A leucine on a strand of the target, the bacterial CRISPR-associated endoribonuclease Cas2, sat at the heart of the site, touched by a loop, a strand and a helix of a 68-residue minibinder. All structures here were predicted, and every binding outcome was computed from them rather than measured.

Target sequence: MKTLVSYDIVEDKVRRKVFEACKDYGLTNVQYSLFFGDMTHNRREELFQRLRRIIGRQEGKVLICPVCDKDLRLSKAIEVSAGMPEEAAEAAVSYPGRSRKKARAG

Starting binder: MSRAEEAIRKIENAKSFEEAQRVFSEFLGSDVDLYVFLNGLSEEEAFESFKELLIKIIKVLSELRRRS

Predicted complex (target, then binder):
């Protein structure tokens, strides 16, 4: 199921750890502090607990939103805009923290 | 007025987490179980931040719908 992760974190070191955790779970940064991708219910729960541990007692805001299959066409538009490994999407959009291509199972 | 602009206005005027989430679910067209963590904030700040996060998502989805 497609999943959106949105966060707002004040402390730079913590924000960086959250950013890396989202990438480790196979999500793609689609906009500043917004990630999108496929994940199972079990992986979604794991990511949520991971982010809670990273933030700990510090100030932090996290929202994880499952996206219904009915919105699949919209999900594909998000992937193209985010510079997913598609032909022109990267050139059309500027995102902070644009990552290199780690293993993708395409 | 677009559905997104109406939803944003309703969320901005919401008086509770439940009301804001209901408007958001209506905008998406389905009930969703959100995973939410709002820490290190007063209750008032947490509520405003929750609304801001929902509005951020609505704006992104609305922009993408216009292009698709």
């Amino acid at each position: 199921m497609k999943t959106l992760v949105s966060y707002d974190i004040v402390e730079d070191k913590v924000r960086r750890k959250v950013f890396e955790a989202c990438k480790d779970y196979g999500l793609t940064n689609v906009q500043y502090s917004l990630f999108f991708g496929d994940m199972t219910h079990n992986r979604r729960e794991e990511l949520f607990q991971r982010l809670r541990r990273i933030i700990g007692r510090q100030e932090g805001k996290v929202l994880i939103c499952p996206v219904c299959d009915k919105d699949l066409r919209l999900s594909k538009a998000i992937e193209v805009s985010a510079g997913m490994p598609e032909e022109a999407a990267e050139a059309a959009v500027s995102y902070p923290g644009r990552s290199r291509k780690k293993a993708r199972a395409g | 007025m677009s559905r997104a602009e109406e939803a944003i206005r309703k969320i901005e005027n919401a008086k509770s987490f439940e009301e804001a989430q209901r408007v958001f679910s209506e905008f998406l067209g389905s009930d969703v179980d959100l995973y939410v963590f709002l820490n290190g904030l007063s209750e008032e700040e947490a509520f405003e931040s929750f609304k801001e996060l929902l509005i951020k998502i609505i704006k992104v989805l609305s922009e993408l719908r216009r292009r698709s």

The binder's strand paired through the backbones of Y35, F37 and N39 with target I64, V62 and G60. Its third helix lay across the central leucine, target L63, and reached target L4 and L34. This design was the first template, meaning the best so far, on which each variant was built.

The first variant changed S to V at binder position 30, K to Y at 56 and L to F at 61. In summary, it was a predicted setback. Loop position 30 still only grazed the target. In the third helix, F61 added target I78, but Y56 kept only the hydrogen bond to the backbone of target Y32, losing that to S33. No single edit could be blamed.

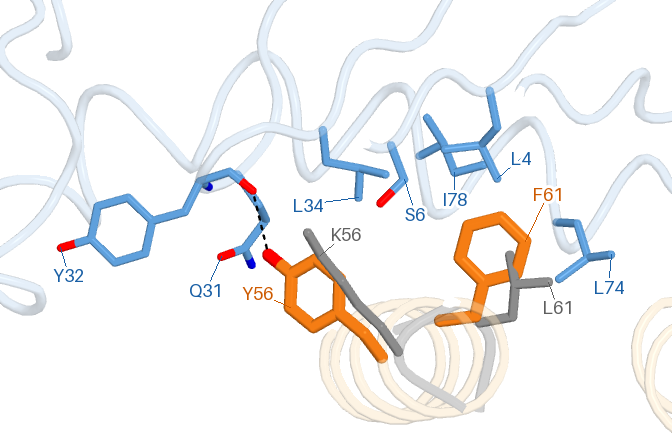
K to Y at 56 and L to F at 61 near target L4, Y32, L74 and I78, with old side chains gray, new ones orange and target residues blue. Each close-up shows one of several predicted models, with close polar atoms joined by dashes; the description keeps to bonds found in a majority of the models.

The verdict on V to F at position 60 was improved predicted binding. From the third helix, valine had reached only target L34, whereas the ring also met L4, V30, Q31 and F36, probably filling a largely hydrophobic patch too broad for valine. The pose shifted, giving binder S30 a hydrogen bond to target D71 and bringing binder E52 near the like-charged target D8. This variant became the template.

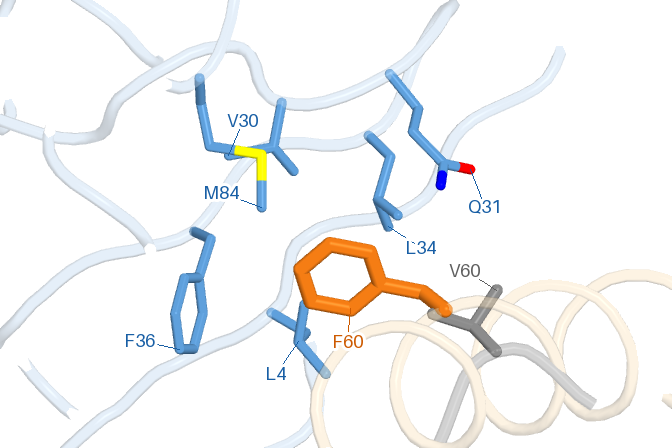
V to F at 60 among target L4, V30, Q31, L34 and F36.

With S to D at position 25, V to P at 36 and N to T at 39, the modelled interaction lost strength against the template. Position 25 stayed off the interface. P36 still touched target L63, but proline lacks an amide hydrogen and may have distorted the strand. T39 lost asparagine's hydrogen bonds to the backbone of target G56, Q58 and G60.

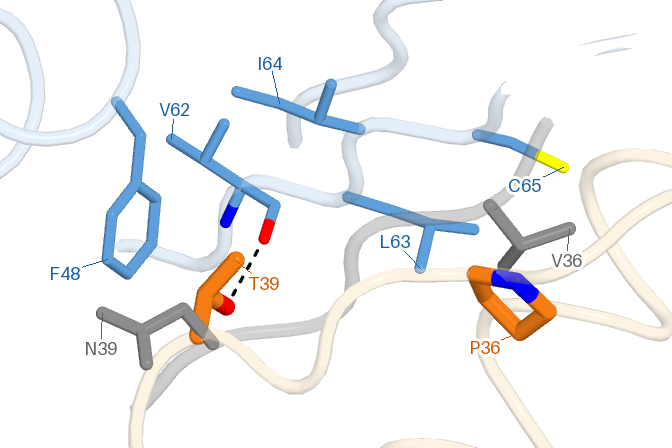
N to T at 39 and V to P at 36 near target F48, V62 and L63, with the old binder laid onto the new pose.

V to E at position 36 was logged as far worse than the template in prediction. Valine had rested against target L63. A charge beside that leucine would plausibly be costly, but the variant could not be placed reliably, so no contacts confirmed this.

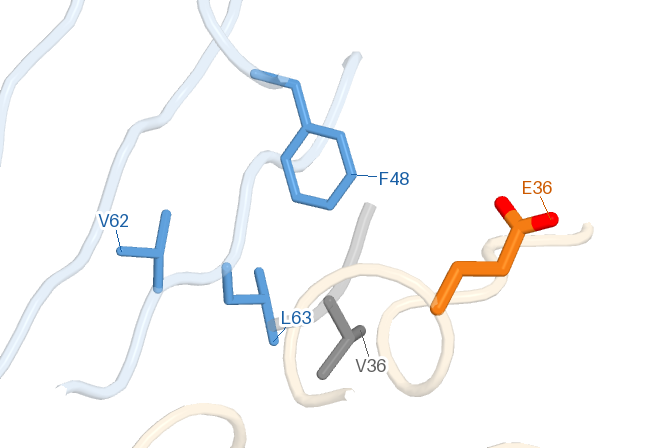
V to E at 36, laid onto the earlier pose, near target F48, V62 and L63.

S to Q at position 68 amounted to a neutral change in predicted binding. The terminal serine had only brushed target R73, and glutamine found no lasting partner. The edit was not kept.

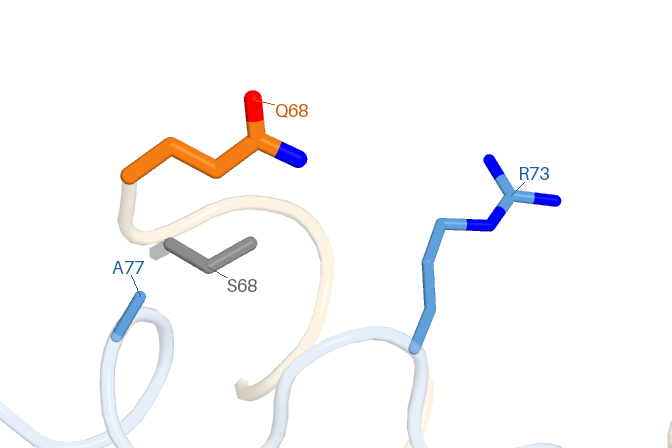
S to Q at 68 near target R73 and A77.

For L to Y at position 38, the computed verdict was reduced binding. Both side chains lay against target K61, but the binder moved: its I57 and L61 left target L4, and its F60 left target F36. Accommodating a ring on the strand may have cost packing along the helix.

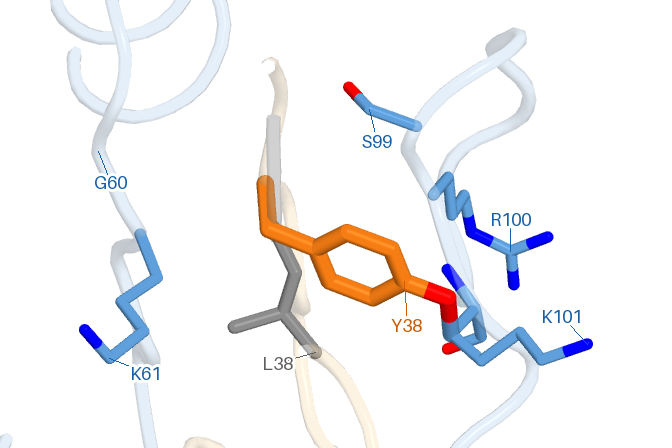
L to Y at 38 near target G60 and K61, with the old binder laid onto the new pose.

The variant with Y to A at position 35, L to F at 53 and R to D at 67 was predicted to bind less strongly than the template. A35 preserved the backbone pairing and contact with target F48 but gave up packing against R44, E45 and I64, a likely cost. F53 added target D8 and V62, while position 67 remained peripheral.

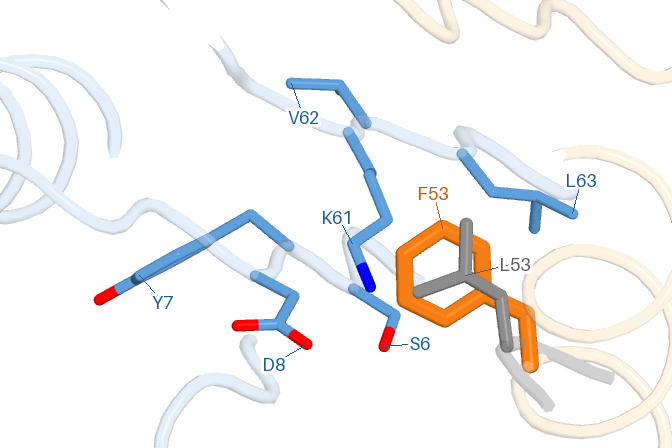
L to F at 53 among target S6, Y7, D8, K61, V62 and L63.

L to V at position 41, S to A at 49 and E to K at 52 together came out far better in prediction. In the loop, V41 drew back from target E59 and K61. In the helix, A49 still lay against target K61 without serine's hydrogen bond. K52 had no steady partner, but it removed an acid from beside target D8, and binder L53 gained a backbone hydrogen bond to target S6. Relief of repulsion was a plausible cause, though never isolated. All three edits entered the template.

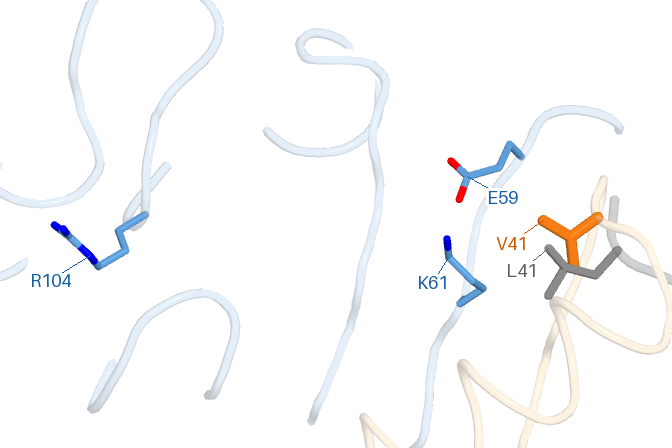
L to V at 41 near target E59 and K61.

For F to I at position 37, L to Y at 38 and R to A at 66, the summary was a large predicted setback. I37 added target L51 and V62 to its packing, Y38 stayed on target K61, and position 66 remained free. Binder V36 lost target L63, and binder N39 lost its bond to target Q58. Suspicion fell on tyrosine, which had already done poorly alone.

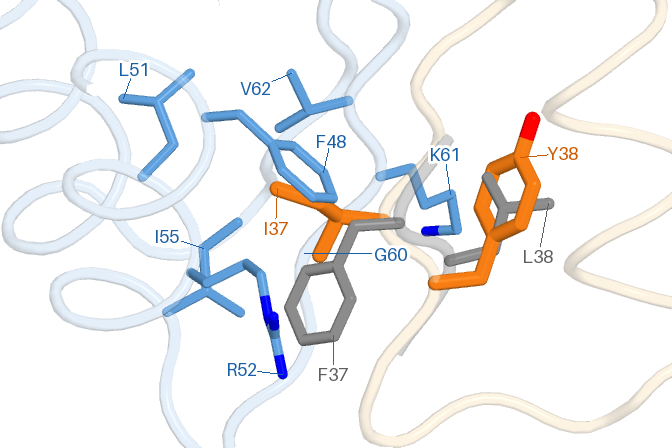
F to I at 37 and L to Y at 38 near target F48, L51, I55 and K61.

The verdict on L to Y at position 38, I to F at 57 and R to A at 66 was reduced predicted binding. In the helix, F57 extended beyond target L4 and S6 to V5, L34, L63 and C65. Y38 and A66 gained nothing, and binder V36 again left target L63. The wider packing apparently could not offset the tyrosine.

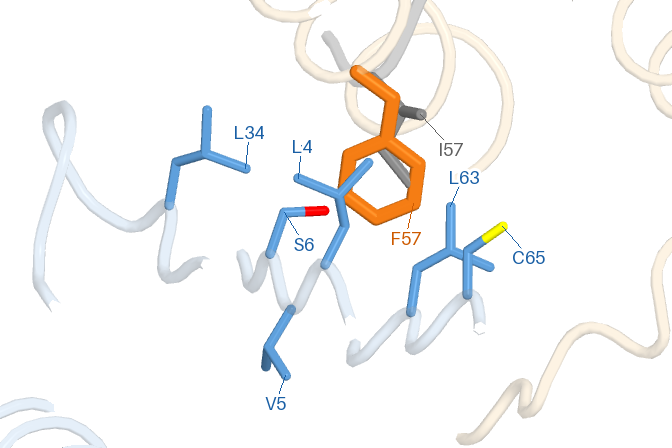
I to F at 57 among target L4, S6, L34, L63 and C65.

With V to Y at position 36, L to Q at 38 and V to K at 41, the modelled interaction lost a great deal of strength. Y36 touched target V62 as well as L63, and Q38 remained on target K61. K41 formed a salt bridge with target E59 but also approached the positive K61. That repulsion, or extra bulk on the strand, may have outweighed the bridge.

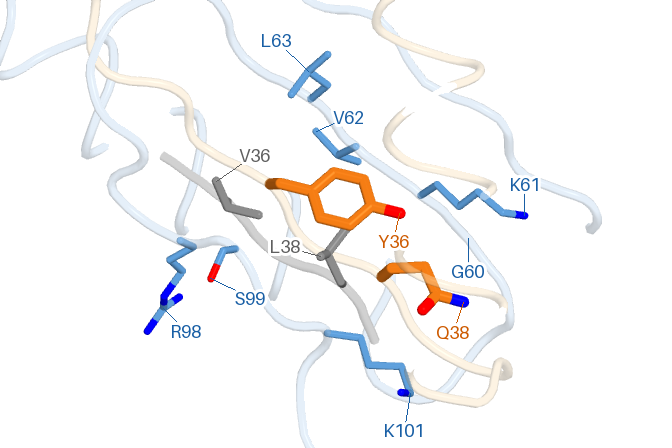
V to Y at 36 and L to Q at 38 near target K61, V62 and L63.

L to T at position 28, N to L at 39 and V to Y at 41 were logged as far worse in predicted binding. Positions 28 and 41 made only glancing contacts before and after. L39 retained backbone pairing with target G60, but its nonpolar side chain could not bond to target G56 and Q58, the likeliest source of the loss.

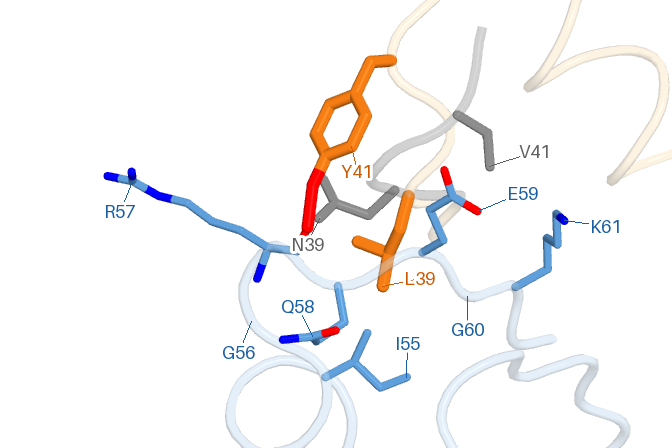
N to L at 39 and V to Y at 41 near target G56, Q58, E59 and G60.

V to A at position 32, F to M at 37 and E to R at 45 added up to a predicted setback. A32 and R45 lost what had been faint contacts. M37 kept phenylalanine's partners and added target L51, while binder N39 and L53 lost hydrogen bonds to target Q58 and S6, respectively. The contacts did not single out a cause.

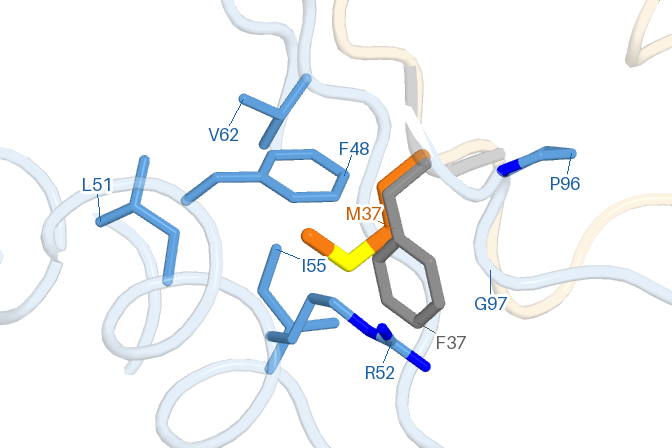
F to M at 37 among target F48, L51, R52 and I55, with the old binder laid onto the new pose.

On L to Q at position 53, the computed verdict was weaker binding. Leucine had nestled among target S6, Y7, K61, V62 and L63. Glutamine hydrogen-bonded to the backbone of target S6 and K61 but packed only against L63. The polar bonds seemingly did not repay the lost hydrophobic cover.

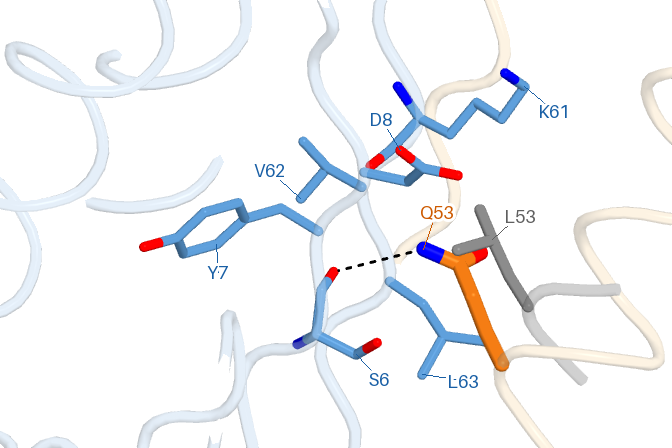
L to Q at 53 among target S6, Y7, K61, V62 and L63.

With F to I at position 37, N to S at 39 and S to Q at 68, the modelled interaction gained strength over the template. I37 held target F48, R52 and I55 and added packing with L51 and V62. The smaller S39 preserved asparagine's hydrogen bonds, and Q68 settled against target L74. Since Q68 alone had been neutral on an earlier template, the strand edits probably mattered more. All three were carried forward.

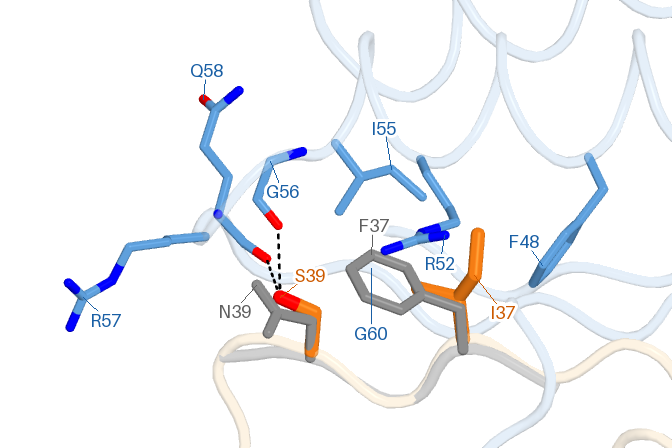
F to I at 37 and N to S at 39 near target F48, I55, G56 and Q58, with the old binder laid onto the new pose.

L to Q at position 53, I to F at 57 and R to A at 66 were logged as about equivalent to the template in prediction. Q53 again traded packing for hydrogen bonds, F57 added target V5, L34 and C65, and A66 stayed clear of the target. The ring may have compensated for the glutamine. The template was retained.

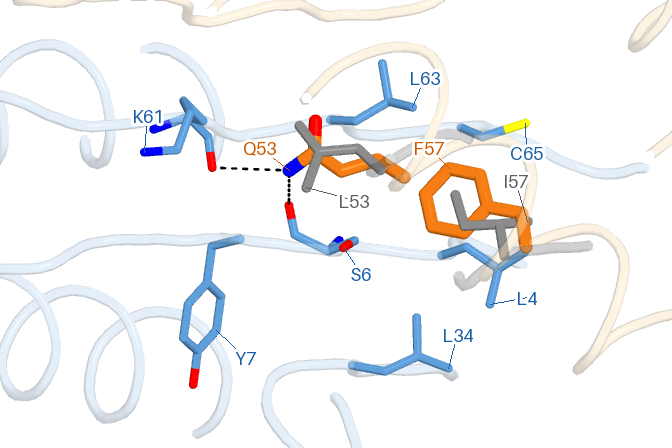
L to Q at 53 and I to F at 57 near target L4, S6, L34, K61 and L63.

The best design carried I37, S39, V41, A49, K52, F60 and Q68. Its interface was confidently modelled, and it was predicted to bind far better than the start.

Final binder: MSRAEEAIRKIENAKSFEEAQRVFSEFLGSDVDLYVILSGVSEEEAFEAFKKLLIKIIKFLSELRRRQ

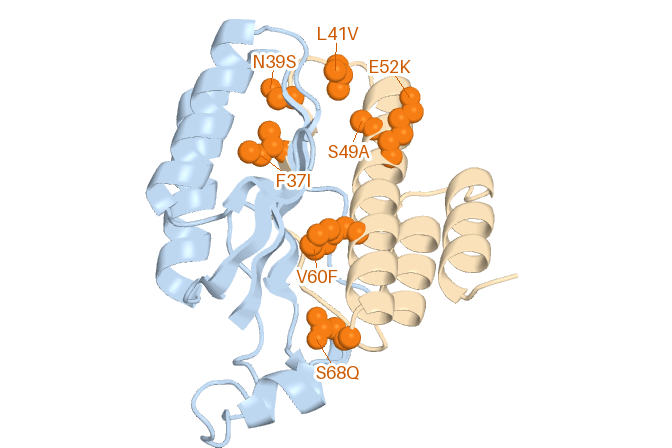
The final complex, with the target pale blue, the binder pale orange and side chains that differ from the start as orange spheres.

The predictions favored a binder strand paired with target G60, V62 and I64. Along it, they favored tyrosine at 35 and a hydrophobe such as isoleucine at 37 against the target helix around F48, valine at 36, leucine at 38, and serine or asparagine at 39 to bond with the target's loop backbone. On the binder's third helix, they favored leucine at 53, a hydrophobe at 57 and phenylalanine at 60. Removing the acid at 52 was favored as part of a set with smaller residues at 41 and 49.

The clearest things to avoid were glutamate at binder position 36, tyrosine at 38 and glutamine alone at 53. Combined edits also argued, less directly, against proline or tyrosine at 36, alanine at 35, and threonine or leucine at 39.